The target is a DUF771 domain-containing protein from Lactococcus.

Target sequence, possibly a single domain: MEQQMLTAQVTLVIPEDKVLIDKVEYQELKKSHLVTIDSMQEFCSYAGWSPDTMTKILLKPSIRNSIDIERNEEGWAYYGLGQGNHWWFLAEQAMDFIKNDLKKYIGK

Starting nanobody, numbered sequentially along the chain: QVQLVESGGALVQPGGSLRLSCAASGFTVINSLMRWYRQAPGKEREWVAGMFSSPGWISYEDSVKGRFTISRDDARNTVYLQMNSLKPEDTAVYYCNVRLRRNYWGQGTQVTVSS

Predicted complex (target, then binder):
């Protein structure tokens, strides 16, 4: 009696709220997505500026009133002044500031 | 779709306590900057308290420090504001807020502190 074999093509439906990506791609997306920048030192490392220079710029009243998360609903920076406090930043807005706005303050 | 729904506002006597709740959907509160604001009649909306789990930040407006406590329940995706030693000047509509790429707001819950 000859053994019978069946071959079939199967269609799998990916739910609308899901996507297929390989594991390596998923891991790289996780690594590249910063939520916060957790220090002045880290922030300055992305900008290429010294912490002293950056702090002087961010302390200008017009800038602080715009970006300080405790002064402006649209703020993205926590001013970690005083002992026991540290600066932190919402990463997306902070990187946008470095990319688009920081050059306005060179030599000022 | 981001949605915030406040509840728990009530009429209370001075010195009383009240806990507000903010049920969130469309994002997770554990990794989001969550804030409470309030607006009294004829005044601008003012910040009351905020929390962000990473970097582990919690902060309060000076007039509520020691009386109000912000907290969250990650399993319920809900943020709370525990209000103790309530004063007539705490009377306001209280709003829950999340700061993502933009601000999202709830509809507010009325807190009235009166004899």
């Amino acid at each position: 009696m000859e053994q019978q074999m069946l071959t079939a093509q199967v269609t799998l439906v990916i739910p609308e709220d899901k996507v297929l990506i390989d594991k390596v791609e998923y891991q790289e997306l996780k690594k590249s997505h910063l939520v916060t920048i957790d220090s002045m030192q880290e922030f300055c490392s992305y900008a290429g500026w010294s912490p002293d220079t950056m702090t002087k710029i961010l302390l200008k009243p017009s800038i602080r009133n715009s970006i300080d998360i405790e002064r402006n609903e649209e703020g993205w920076a926590y001013y970690g002044l005083g002992q026991g406090n540290h600066w932190w930043f919402l990463a997306e807005q902070a990187m946008d500031f470095i990319k688009n706005d920081l050059k306005k303050y060179i030599g000022k | 779709q981001v949605q915030l729904v406040e509840s728990g506002g009530a009429l209370v006597q001075p010195g009383g306590s009240l806990r507000l709740s903010c049920a969130a959907s469309g994002f997770t509160v554990i990794n989001s900057l969550m804030r409470w604001y309030r607006q009294a009649p004829g005044k601008e909306r003012e910040w009351v308290a905020g929390m962000f789990s990473s970097p582990g930040w919690i902060s309060y407006e000076d007039s509520v420090k020691g009386r109000f406590t912000i907290s969250r329940d990650d399993a319920r995706n809900t943020v709370y504001l525990q209000m103790n030693s309530l004063k007539p000047e705490d009377t306001a509509v209280y709003y829950c807020n999340v700061r993502l790429r933009r601000n999202y707001w709830g509809q507010g819950t009325q807190v009235t502190v009166s004899s």

All structures here, and all judgments of whether binding rises, falls or holds, are computed rather than measured.

## Mutant 1: CDR2

Is this binder improved by F52Y and S54T?

Result: It appears not; predicted binding worsens, and the starting design remains the reference. F52 rests against target V35, T36, W88 and L90, while S54 grazes T36. A tyrosine hydroxyl may suit that largely nonpolar patch poorly, but the mutant cannot be placed reliably enough to tell.

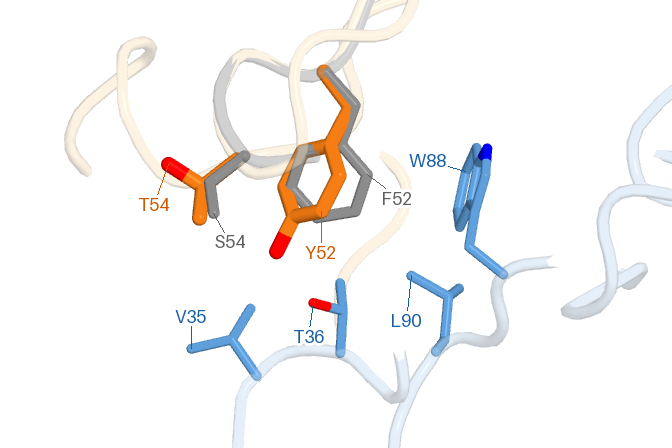
F52Y and S54T laid onto the reference pose near target V35, T36, W88 and L90, with old side chains gray, new ones orange and target residues blue. Here and below, any dashes link polar atoms that lie close in one sampled model; a bond that most other predictions lack is treated as absent in the text.

## Mutant 2: CDR1 and CDR2

Does R35I with S54Y improve binding, or is it a liability?

Result: It improves predicted binding and becomes the reference. The longer Y54 reaches target D38, lying against it and forming a hydrogen bond. I35 gives up arginine's bond to the target's E73 backbone, but binder R99 picks one up. These gains may outweigh the packing that binder L33 and F52 lose.

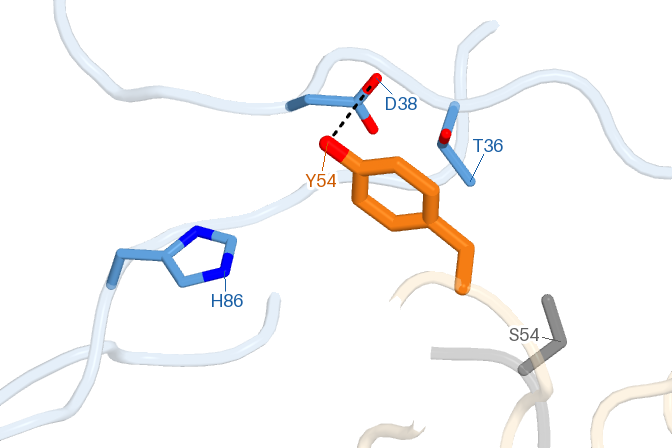
S54Y with target T36, D38 and H86.

## Mutant 3: CDR2 and CDR3

Should we expect S59D with N103A to keep, gain or lose binding?

Result: It likely loses a great deal, and its pose is uncertain. S59 hydrogen-bonds to target E70, which could repel an aspartate. Alanine also lacks the amide of N103, a residue that bonds to target E74 and the E73 backbone.

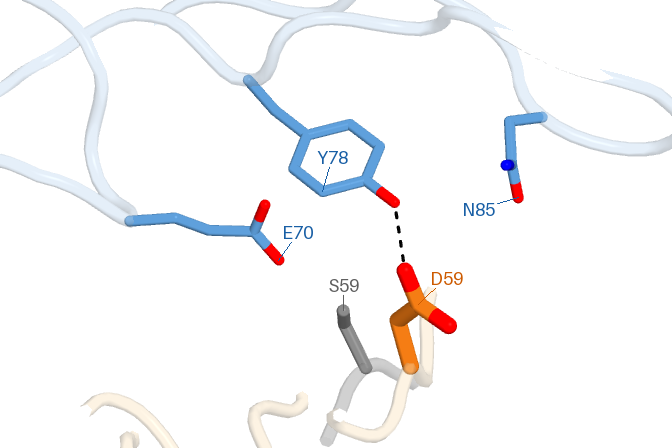
S59D with target E70, Y78 and N85.

## Mutant 4: CDR3

Do R99T and L100Y improve this binder?

Result: It appears not; predicted binding falls sharply, with no dependable pose. R99 bonds to the backbone of target E73 and G75, probably beyond threonine's reach. L100, which leans on target S32, becomes bulkier at the same time.

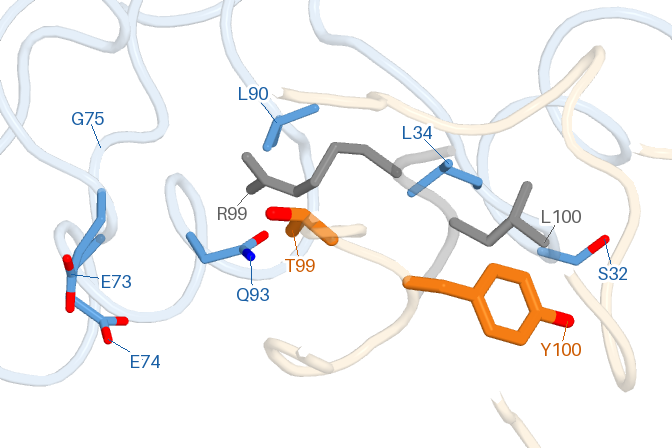
R99T and L100Y with target S32, E73, E74 and G75.

## Mutant 5: CDR2 and CDR3

Is W57Q with L100Y an asset or a liability?

Result: It is a large predicted liability, and the binding mode is unresolved. W57 lies against target Y78 and W88, aromatic partners that polar glutamine may cover poorly. L100Y is present again, so either mutation could be responsible.

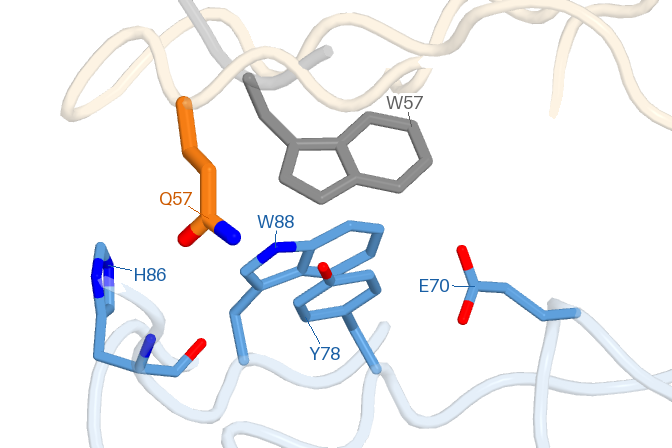
W57Q with target E70, Y78, H86 and W88.

## Mutant 6: CDR2

Will P55R with S59Y keep, gain or lose binding?

Result: It likely loses binding, with no trustworthy pose. P55 only brushes target H86, though its ring may shape the loop. Tyrosine retains a hydroxyl but could be too large for the spot S59 occupies beside target E70 and Y78.

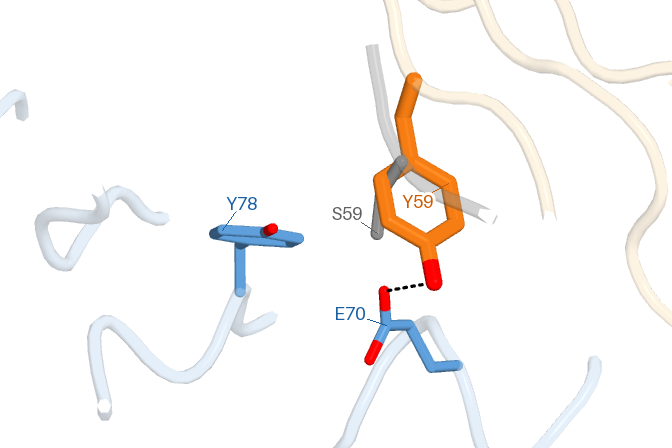
S59Y with target E70 and Y78.

## Mutant 7: CDR2 and CDR3

Is the reference improved by Y54I and N103W?

Result: It appears not; predicted binding is far worse and placement is uncertain. Isoleucine's side chain cannot reproduce Y54's hydrogen bond to target D38. Tryptophan may crowd target E73 and E74, where the smaller N103 forms bonds.

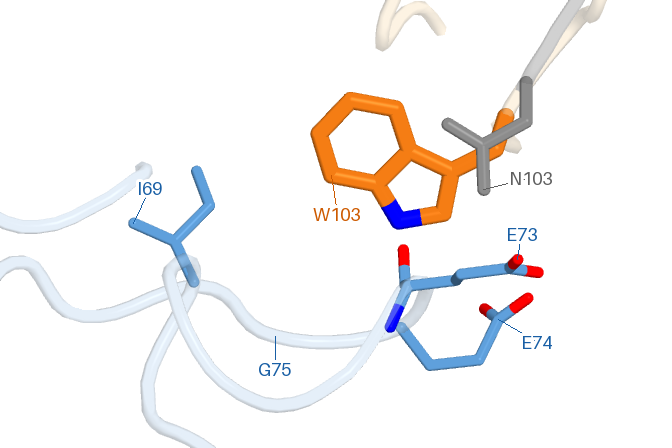
N103W with target I69, E73, E74 and G75.

## Mutant 8: CDR2 and CDR3

Does S59D with L100I help or hinder binding?

Result: It is predicted to hinder it badly, leaving no reliable pose. L100I only reshapes the hydrophobic side chain beside target S32. Repulsion between D59 and target E70 is the more obvious suspect, consistent with mutant 3, though neither isolates it.

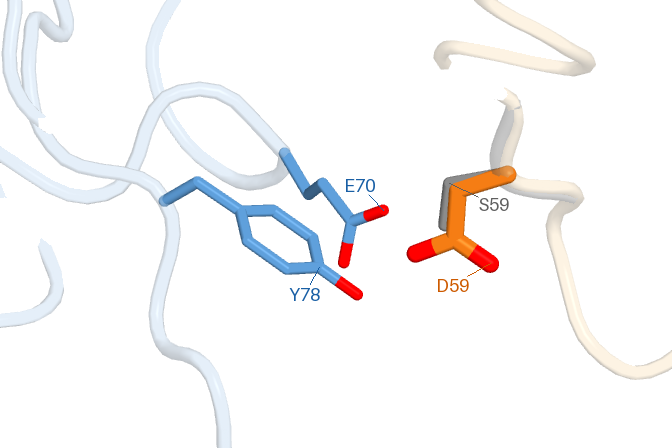
S59D laid onto the reference pose near target E70 and Y78.

## Mutant 9: CDR1 and CDR3

What should we expect of L33Y with R99E: binding kept, gained or lost?

Result: A large loss is likely, and the pose is unresolved. R99E replaces a donor to the target's E73 and G75 backbone with a negative charge near an acidic loop. Tyrosine may also fit poorly where L33 meets target L34 and W88.

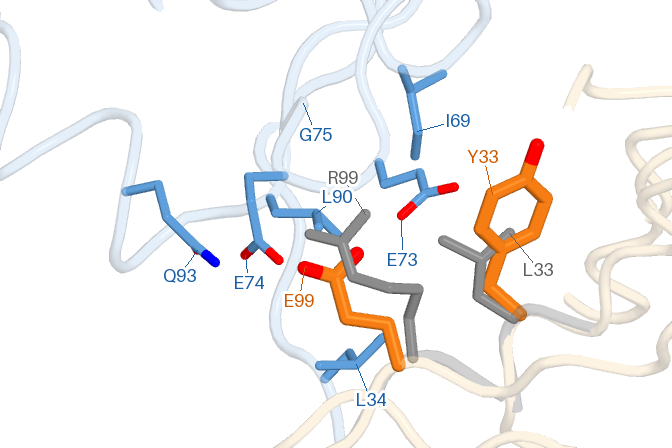
R99E and L33Y laid onto the reference pose near target L34, E73, E74 and G75.

## Mutant 10: CDR3

Do R99Q and L100W make a better binder?

Result: It appears not; predicted binding drops steeply, without a convincing pose. Glutamine can donate hydrogen bonds but lacks arginine's reach and charge, which may matter at target E73 and G75. Tryptophan's bulk beside target S32 is another possible cause.

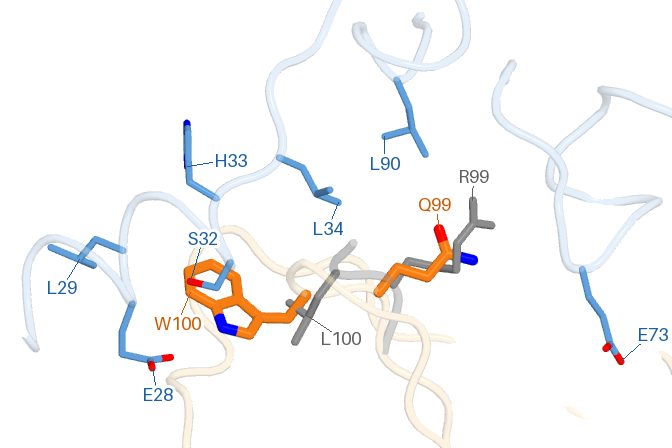
R99Q and L100W laid onto the reference pose near target S32, L34, E73 and L90.

## Mutant 11: CDR3

Does R101S with N103S improve binding, or is it a liability?

Result: It improves predicted binding and becomes the reference. R101 merely skims target K30 and K31, which share its charge; S101 lightly meets E92 and Q93. S103 still bonds to the target's E73 backbone and engages E74 through its own backbone. Binder L33 regains target I69, and F52 regains V35 and L90, suggesting that the smaller residues let the nanobody seat better.

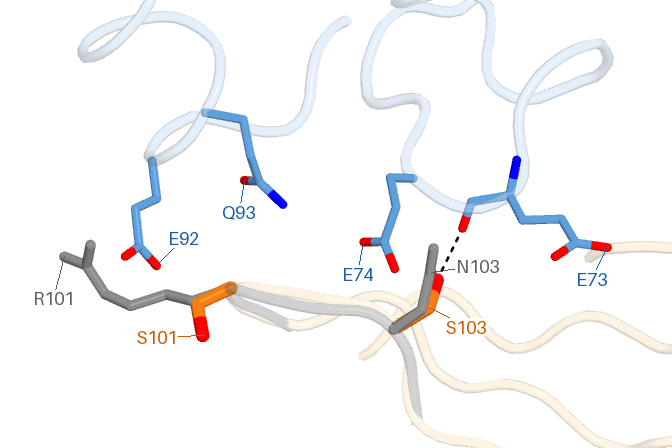
N103S and R101S near target E73, E74, E92 and Q93, with the old binder laid onto the new pose.

## Mutant 12: CDR2 and CDR3

Is Y54S with R99Y expected to keep, gain or lose binding?

Result: It likely loses heavily, and cannot be placed with confidence. Y54 now only grazes target T36 and D38, whereas R99 adds packing against E73, E74 and L90 to its backbone bonds. Losing the arginine therefore looks the costlier mutation.

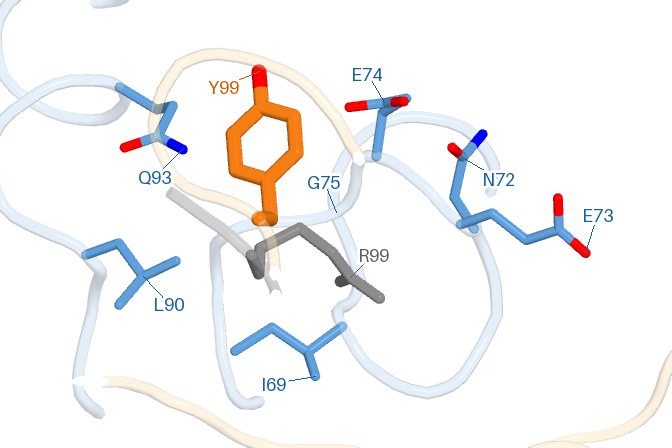
R99Y laid onto the reference pose near target E73, E74, G75 and L90.

## Mutant 13: CDR2

Is this binder improved by F52I and Y54Q?

Result: It appears so; predicted binding rises, making this the reference. Flexible, polar Q54 restores the hydrogen bond to target D38. I52 retains only W88 among phenylalanine's target partners, but binder P55 now also meets that ring. The gain belongs to the pair, and suggests that fit matters more than bulk here.

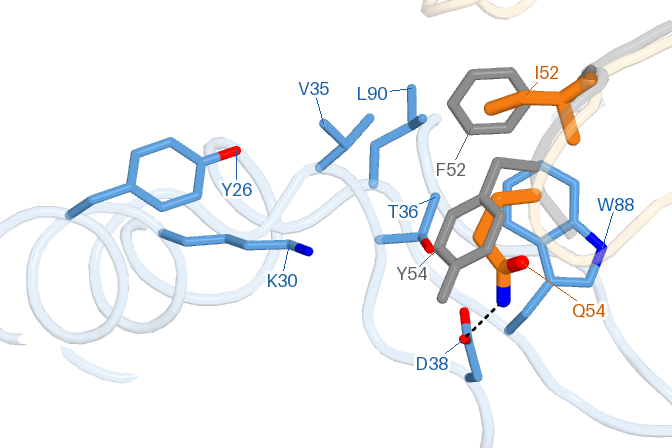
F52I and Y54Q with target V35, T36, D38, W88 and L90.

## Mutant 14: CDR2

Are Q54H and W57M an improvement or a liability?

Result: They are a predicted liability. H54 keeps the bond to target D38, and M57 still touches Y78 and W88, so the local contacts do not explain the loss. Farther away, binder R99 and S103 lose interactions with target E74, which may contribute.

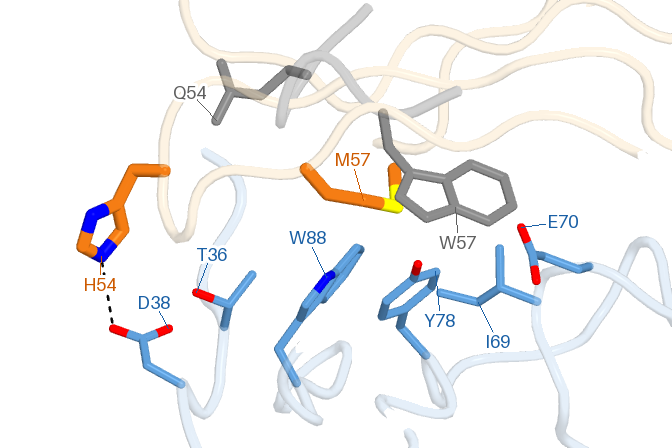
W57M and Q54H with target D38, Y78 and W88.

## Mutant 15: CDR2 and CDR3

Should P55V with S103N keep, gain or lose binding?

Result: It likely loses substantially. Position 55 moves from target W88 to T36, binder Q54 loses target D38, and binder R99 stops resting against target E74. N103 still bonds to target E73 and E74, so a disturbed CDR2 is a plausible cause.

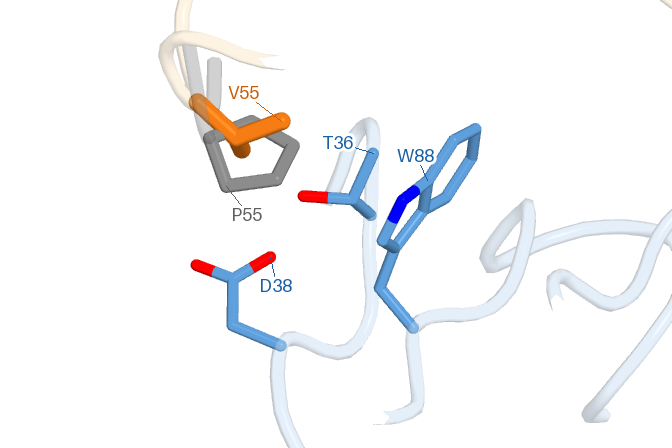
P55V with target T36, D38 and W88.

## Mutant 16: CDR2 and CDR3

Do P55Y and R102P improve the reference?

Result: It appears not; predicted binding is much worse. Y55 trades target W88 for hydrogen bonds to T36 and D38, while P102 loses arginine's faint contact with target E74. The pose shifts, costing binder Q54 its bond and R99 its packing against target E73 and E74. The new bonds apparently do not compensate.

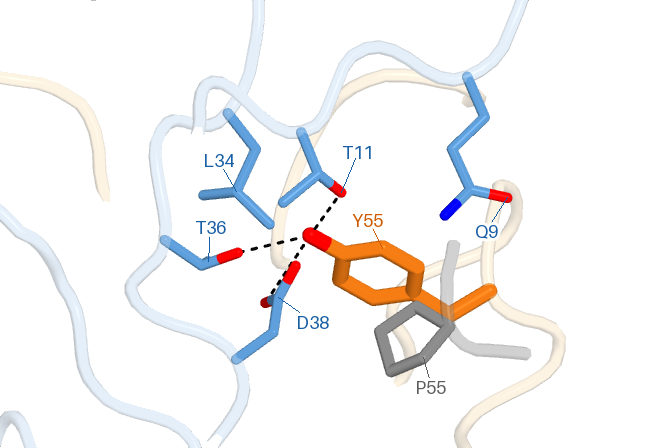
P55Y near target L34, T36 and D38, with the old binder laid onto the new pose.

## Mutant 17: CDR3

Does L100H with S101Q help binding or hurt it?

Result: It is predicted to hurt it considerably. Q101 settles against target E92, but H100 loses the backbone hydrogen bond that L100 makes to target Q93. Histidine has the same backbone, so a change in loop position is the likely explanation.

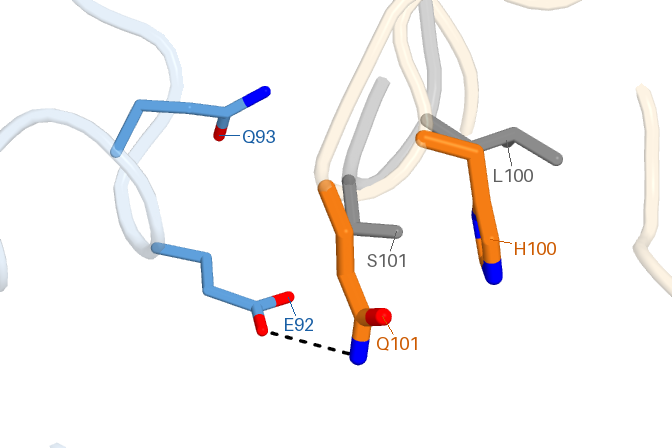
S101Q and L100H with target E92 and Q93.

## What the target wants

The best design is mutant 13, carrying R35I, F52I, S54Q, R101S and N103S. It is predicted to bind far better than the start, with a confidently modelled interface.

Final sequence: QVQLVESGGALVQPGGSLRLSCAASGFTVINSLMIWYRQAPGKEREWVAGMISQPGWISYEDSVKGRFTISRDDARNTVYLQMNSLKPEDTAVYYCNVRLSRSYWGQGTQVTVSS

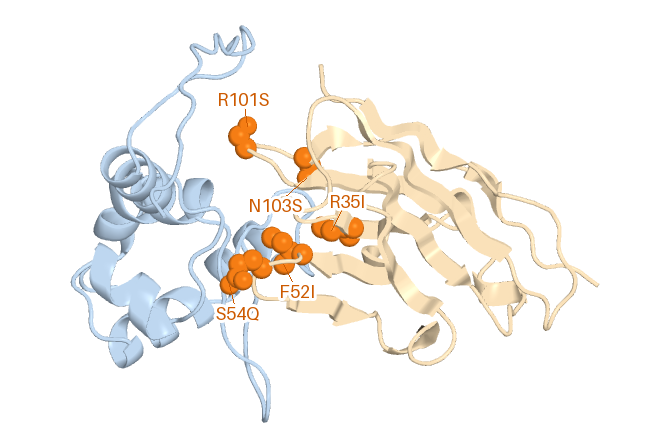
The final complex, with the target pale blue, the binder pale orange and side chains that differ from the start as orange spheres.

Every mutant changes a pair of residues, so preferences at single positions are inferences.

Along the target's acidic loop, the predictions favor donors and positive charge. Binder R99 bonds to the E73 and G75 backbone, and every mutant replacing it fares far worse. Small polar residues suit binder positions 59, facing E70, and 103, facing E73 and E74. The untested framework contributes too: R45 forms a salt bridge with target E73, Y37 and W105 rest against that residue, and W47 covers target I69 and E70.

Around target W88, the predictions favor nonpolar surface from binder L33, I52, P55 and W57, with Q54 supplying a hydrogen bond to target D38. Near target E92 and Q93, they favor L100 followed by a small serine.

They argue against acidic side chains at binder positions 59 and 99, bulky rings at 59, 100 and 103, and replacing P55. An added contact is of little predicted value when it unsettles the existing ones.